User: How can a small protein grip a surface where charged side chains lie among hydrophobic ones and exposed backbone? That is the problem at this site on the enamine deaminase RidA (YjgF/YER057c/UK114 family) from Steroidobacteraceae.

The target: MPRTILSIALLTMTSAALAADSTWPKRIPAPHGEVILPTERDEKSYEQYRYATIRRVDDTLYLSGLIIGRAPDEGTDVAAFKVQARRGLERLRSRLEAAGAGFKDVVMINSFHVWQGPNFSGTRDEQFNAFEEVIGEFMKPPYPAWTAVGTTGLLSDGGIVEVQLIARVPGK

The starting 75-residue minibinder: NIPSDEELAGMDVDELQDRMKELLEEARDKGDEELFAEVVIKFKKAFKDADDDDDEAIERFAKLRNDFLDDFFPQ

The predicted pose of the binder on its target:
Amino acid sequence: MPRTILSIALLTMTSAALAADSTWPKRIPAPHGEVILPTERDEKSYEQYRYATIRRVDDTLYLSGLIIGRAPDEGTDVAAFKVQARRGLERLRSRLEAAGAGFKDVVMINSFHVWQGPNFSGTRDEQFNAFEEVIGEFMKPPYPAWTAVGTTGLLSDGGIVEVQLIARVPGK
Amino acid sequence: NIPSDEELAGMDVDELQDRMKELLEEARDKGDEELFAEVVIKFKKAFKDADDDDDEAIERFAKLRNDFLDDFFPQ
Repeated sequence: MPRTILSIALLTMTSAALAADSTWPKRIPAPHGEVILPTERDEKSYEQYRYATIRRVDDTLYLSGLIIGRAPDEGTDVAAFKVQARRGLERLRSRLEAAGAGFKDVVMINSFHVWQGPNFSGTRDEQFNAFEEVIGEFMKPPYPAWTAVGTTGLLSDGGIVEVQLIARVPGK
Repeated sequence: NIPSDEELAGMDVDELQDRMKELLEEARDKGDEELFAEVVIKFKKAFKDADDDDDEAIERFAKLRNDFLDDFFPQ
């Protein structure tokens, strides 16, 4: 008898084998491109509210709007708004980076401004000038196209300016 | 349950950070914007009063607040 020992490979399934995927950004195939979800929060928003933080179509990146908002402990003057705007643009930078892009790849800005609400105490021109100044901290020539408009409100109680970007995939 | 001002005054910065985080997680899980606002305002004062290093304490407060700010702006 050449061998009488039965070797049983016991495959134990542990809880680690069923752990949810926690690697971000997540990418979901889509026609001519993909959905890019930079964080777990973006995945939850995608599933709950049916919008993608980033939708890539061929070489074009479409970013959902990001709301620049006032935290409960923050003021409403121009100095406070600049802090809030920088915080928002740093987040837009993180979203661009999750898609392998940066502000140099942005070709279009759409911005939606509320200056007559409870979260900002300056004038229209003061808010836009402050916002443009902060934009200049993040962007260098060549500059993107830009549409800026006023609105009566955003879909967040603390919202002041909503910013939507369109960018190109770098290096094609 | 938010601690009283007297209870907060008895906490060091590490205790303030831990307690604030617990309350912010509760506000997030419940979608409770009023709790979020009350916690942020009350703890800001406590962090400022906890004078280990004025810049360091306020920076720790702001970072913790900002980590939860997006949970209340779903865009």

Reply: It has to cover nonpolar surface while giving partners to the polar groups it buries. Nothing here is measured: structures and effects on binding are all computed predictions. Initially, binder helix 3 rests on target loop residues P72 and D73, helix 4 faces target arginines R41, R87 and R91, and the tail reaches target I67 and G158.

User: Round 1 is F61->A, in helix 4. What happens?

Reply: The design is predicted to bind worse. The phenylalanine ring lies against target D73, whereas alanine makes no lasting contact, probably because it is too short.

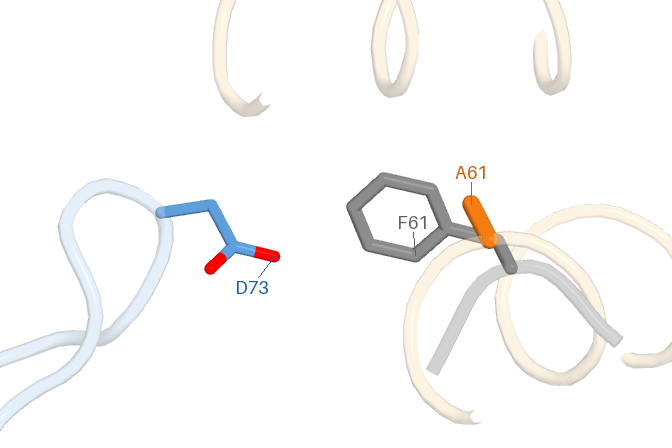
F61->A beside target D73, with the old side chain gray, the new one orange and target residues blue. Only one of the repeated predictions is pictured each time, with dashes for its possible hydrogen bonds; a bond that most other predictions lack is treated as absent in the text.

User: What about A37->G/L69->M, in helices 3 and 4?

Reply: Predicted affinity decreases. Without alanine's methyl, G37 only grazes target P72, while M69 keeps leucine's contact with target A71 but loses R87. Either loss could matter, as could glycine's tendency to loosen helices.

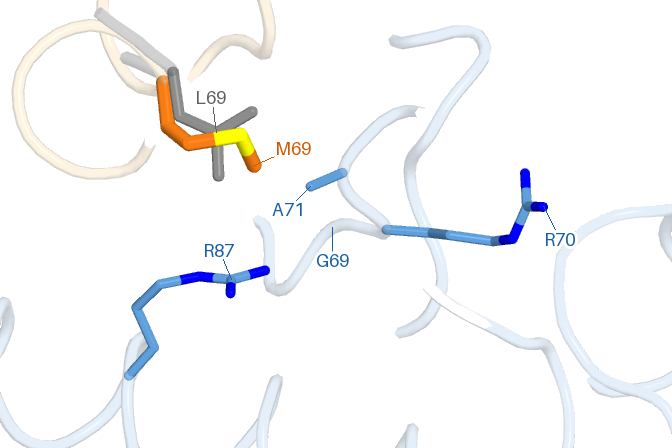
L69->M with target G69, R70, A71 and R87.

User: And F73->Y/P74->I, in the tail?

Reply: Predicted affinity is about unchanged. Either ring at 73 rests on target G158, and position 74 trades a faint touch on target Y51 for equally faint ones on I67 and S156. The start remains the running best.

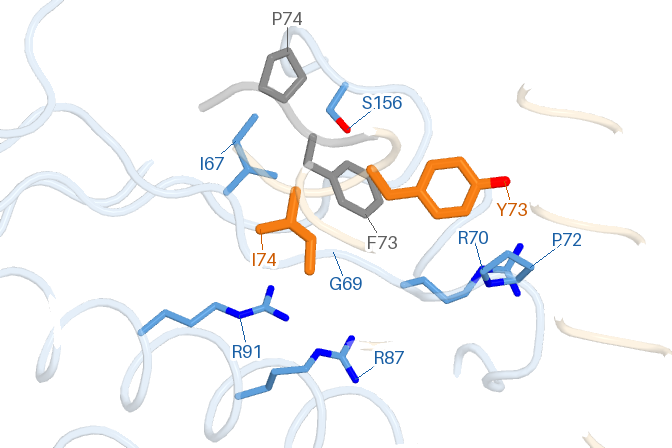
F73->Y/P74->I near target I67, G69 and S156.

User: What does A37->L do alone?

Reply: It is expected to reduce affinity sharply. Both side chains meet target P72, so the contacts alone don't explain it. Leucine may be too bulky where the helix approaches the loop.

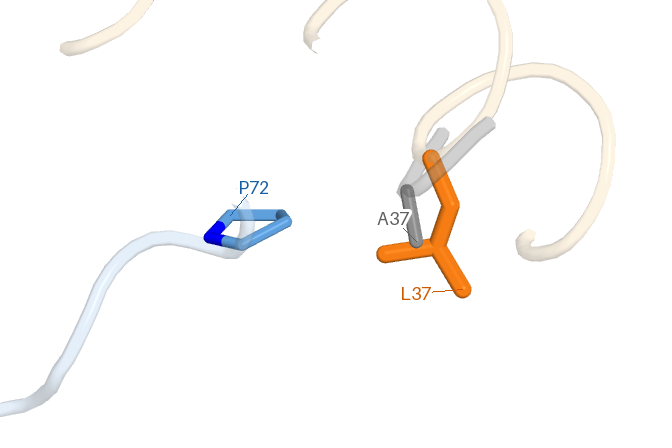
A37->L beside target P72.

User: Round 5 is K44->V/L69->F, in helices 3 and 4.

Reply: This pair is predicted to bind worse. Valine still touches target D73 but lacks lysine's salt bridge and hydrogen bond to that residue's backbone. F69 adds target G69 and R70 to leucine's contacts, and binder N66 gains a hydrogen bond to target R87. The lost lysine bonds may outweigh these gains, though neither substitution is isolated.

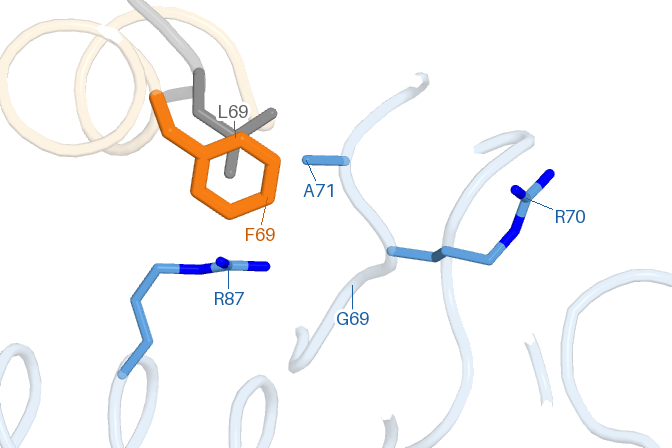
L69->F with target G69, R70, A71 and R87.

User: And N66->Q/L69->F, both in helix 4?

Reply: Predicted affinity decreases greatly. Glutamine sits against target R87 as asparagine does, while F69 gains target G69 and R70 but this time leaves R87. Such modest changes don't account for so large a drop.

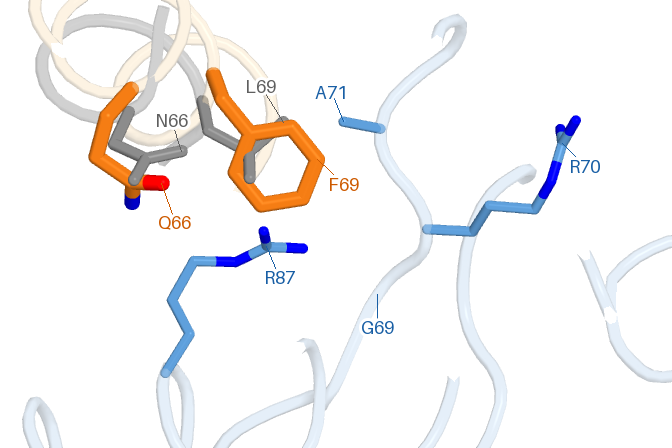
N66->Q/L69->F with target G69, R70, A71 and R87.

User: How does L69->K/F72->K fare, in the same helix?

Reply: It is predicted to bind far worse. K69 leaves target R87 and makes a backbone hydrogen bond with R91. K72 meets target Y51 and pairs with E162, where phenylalanine only brushes S156. But the binder shifts, and its D70 loses a salt bridge to target R41. Two more positive charges may be unwelcome near the target's arginines.

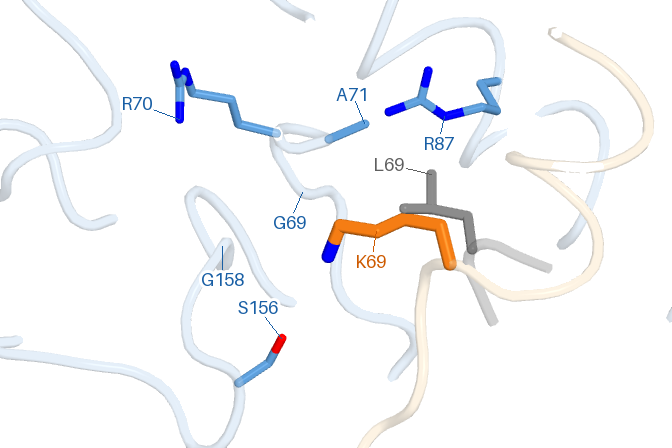
L69->K near target G69, R70, A71 and R87.

User: Round 8 is D67->Y/D71->E, also in helix 4.

Reply: Expected affinity stays about level, so neither is carried forward. Position 67 loses its backbone hydrogen bond with target R41, and position 71 makes one in place of its salt bridge. The binder shifts, bringing its P74 against R41. The original bonds to this arginine appear replaceable.

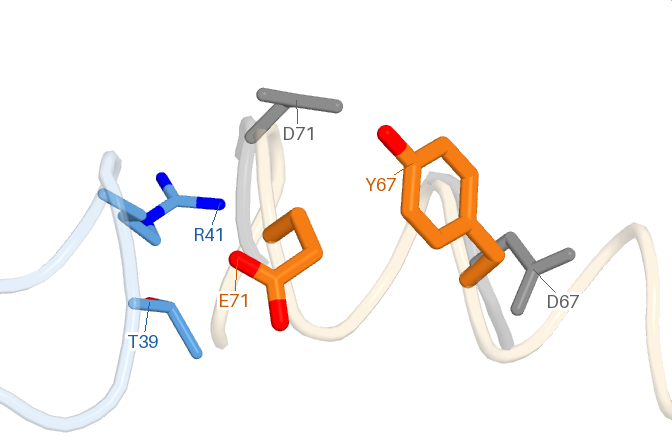
D67->Y/D71->E near target T39 and R41, with the old binder overlaid on the new pose.

User: What about E33->T/D70->Y, in helices 3 and 4?

Reply: Predicted affinity increases, making this the running best. Position 70 gives up salt bridges to target R41 and R91. Instead, tyrosine lies against target L66, I67 and R91 and hydrogen-bonds to the I67 backbone, plausibly suiting a hydrophobic strand with an available backbone partner. Threonine makes no stable contact but removes a negative charge near target D157. Either substitution, or both, could be responsible.

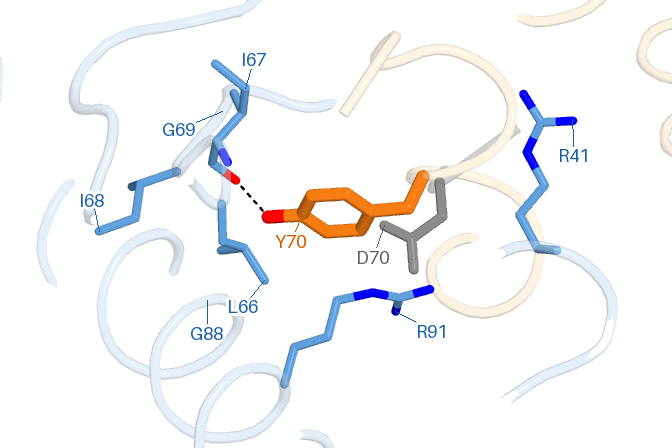
D70->Y with target R41, L66, I67 and R91.

User: On that design, what does F73->T/Q75->L do in the tail?

Reply: It is expected to reduce affinity. Leucine settles against target Y49 and Y51, where glutamine makes only glancing contacts. However, T73 keeps just target I67, losing G69 and G158, and binder Y70 no longer nestles against I67. Removing the ring may cost more than leucine adds.

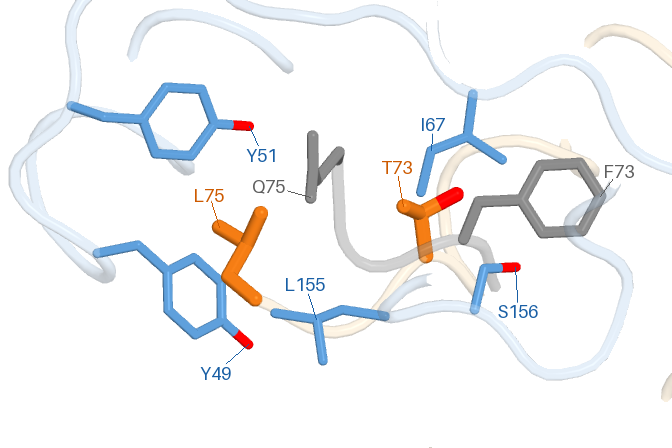
F73->T/Q75->L near target Y49, Y51 and I67, with the old binder overlaid on the new pose.

User: And Q75->I alone?

Reply: It is predicted to bind better and joins T33 and Y70 in the running best. Isoleucine replaces glutamine's loose contacts with packing against target Y49 and L155, a patch that apparently suits a branched hydrocarbon. Binder F73 also gains target S156, binder P74 reaches Y49, and binder N66 adds a backbone hydrogen bond with target R91.

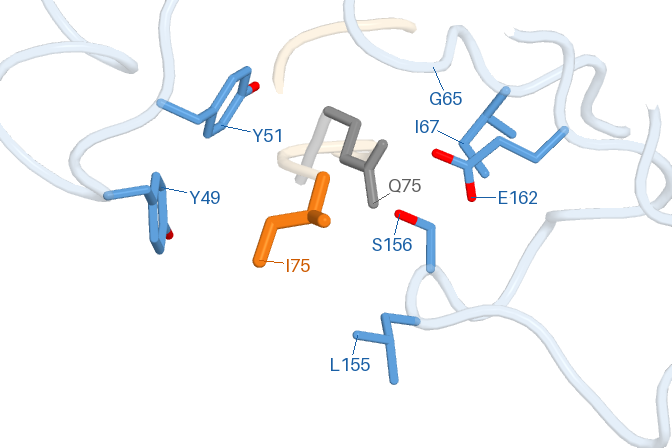
Q75->I with target Y49, Y51, I67 and L155.

User: Round 12 is Y70->W/F73->Y.

Reply: Predicted affinity decreases. Tryptophan reaches target R41 and R87 but gives up both the packing and the hydrogen bond at I67. Y73 retains phenylalanine's contacts and bonds to the backbone of target R70, while binder I75 moves from target Y49 to Y51. Losing I67 at position 70 is a plausible cause.

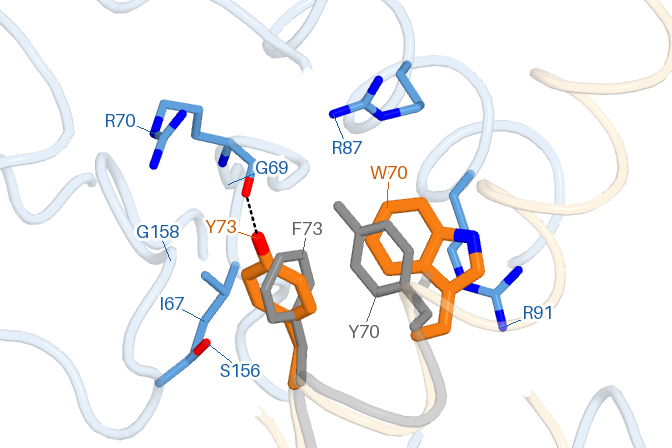
Y70->W/F73->Y with target I67, R70, R87 and R91.

User: What if it is I41->W/Y70->W instead?

Reply: That is also predicted to bind worse. In helix 3, W41 keeps isoleucine's contact with target P72, bonds to its backbone and reaches D73. Yet W70 again loses target I67, and binder I75 leaves target Y49 and L155. The repetition casts suspicion on W70 without isolating it.

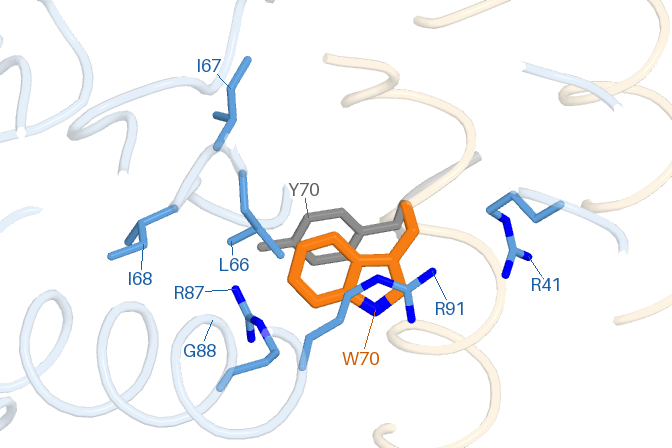
Y70->W with target R41, L66, I67, R87 and R91.

User: How about N66->Y/D71->Q?

Reply: The pair is expected to reduce affinity severely. In the running best, N66 engages target R87 and R91, and D71 pairs with target R41. The variant cannot be placed reliably on the target, so there are no new contacts to explain the result.

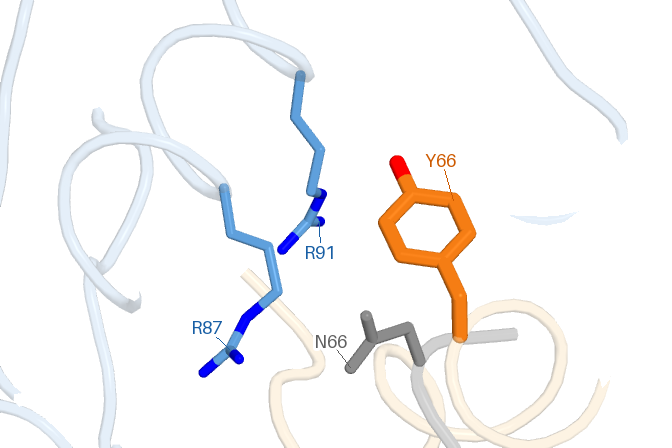
N66->Y with target R87 and R91.

User: And A37->I/I75->Y?

Reply: This design is predicted to bind worse. Y75 meets target I67 and S156 instead of Y49 and L155. I37 still touches target P72, but the binder shifts and its V40 and I41 come off that proline. Extra bulk at either position could be the cause.

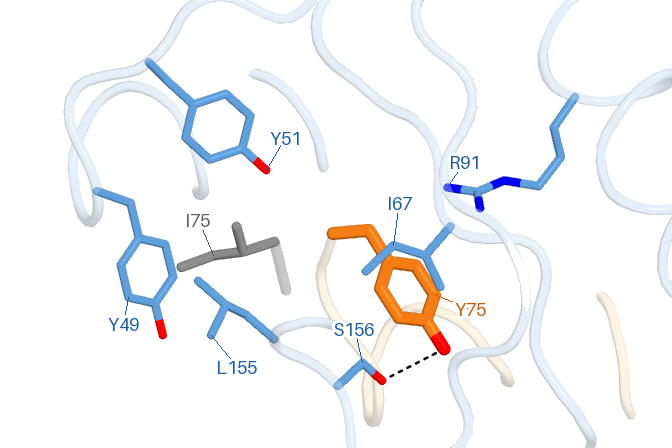
I75->Y with target Y49, I67, L155 and S156.

User: What does N66->D do?

Reply: Predicted affinity is essentially the same, so asparagine stays. Aspartate preserves the contacts with target R87 and R91 and adds a salt bridge to R87. The cost of stripping water from the charges may cancel their attraction.

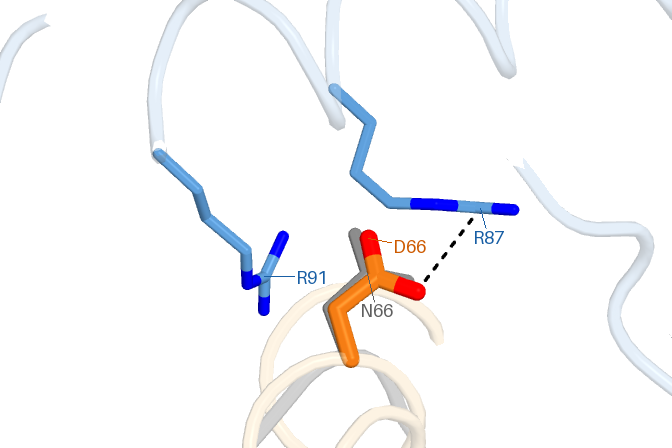
N66->D with target R87 and R91.

User: Which design is best overall?

Reply: The one carrying E33->T/D70->Y/Q75->I, which is predicted to bind far better than the start, with a confidently modelled interface.

Its sequence: NIPSDEELAGMDVDELQDRMKELLEEARDKGDTELFAEVVIKFKKAFKDADDDDDEAIERFAKLRNDFLYDFFPI

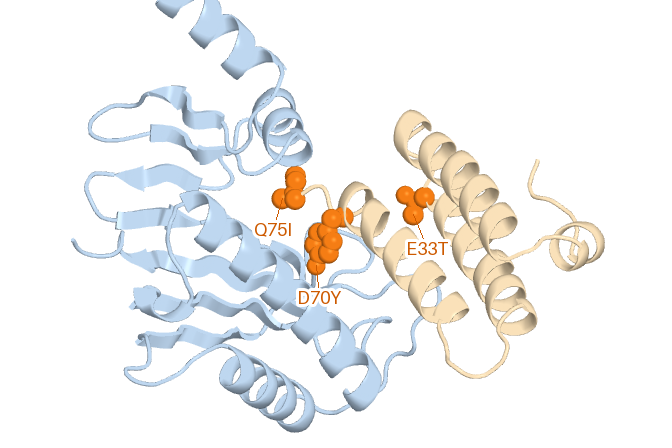
The whole final complex, with the target pale blue, the binder pale orange and side chains that differ from the start as orange spheres.

User: So what does this target want from a binder?

Reply: The predictions favor tyrosine at binder position 70, covering target L66 and I67 and bonding to the backbone, together with a neutral residue at 33. In the tail, they favor isoleucine at 75 against target Y49 and L155, and probably an aromatic ring at 73. Around target A71, P72 and D73, they favor keeping the binder's small A37, aromatic F61, positive K44 and aliphatic L69, though the evidence for K44 and L69 comes only from paired substitutions.

They argue against bulk at 37 and trimming F61, and less directly against tryptophan at 70 or lysines at 69 and 72. Extra salt bridges do not reliably raise predicted affinity, and the site seems to prefer close nonpolar fit supported by well-placed polar bonds.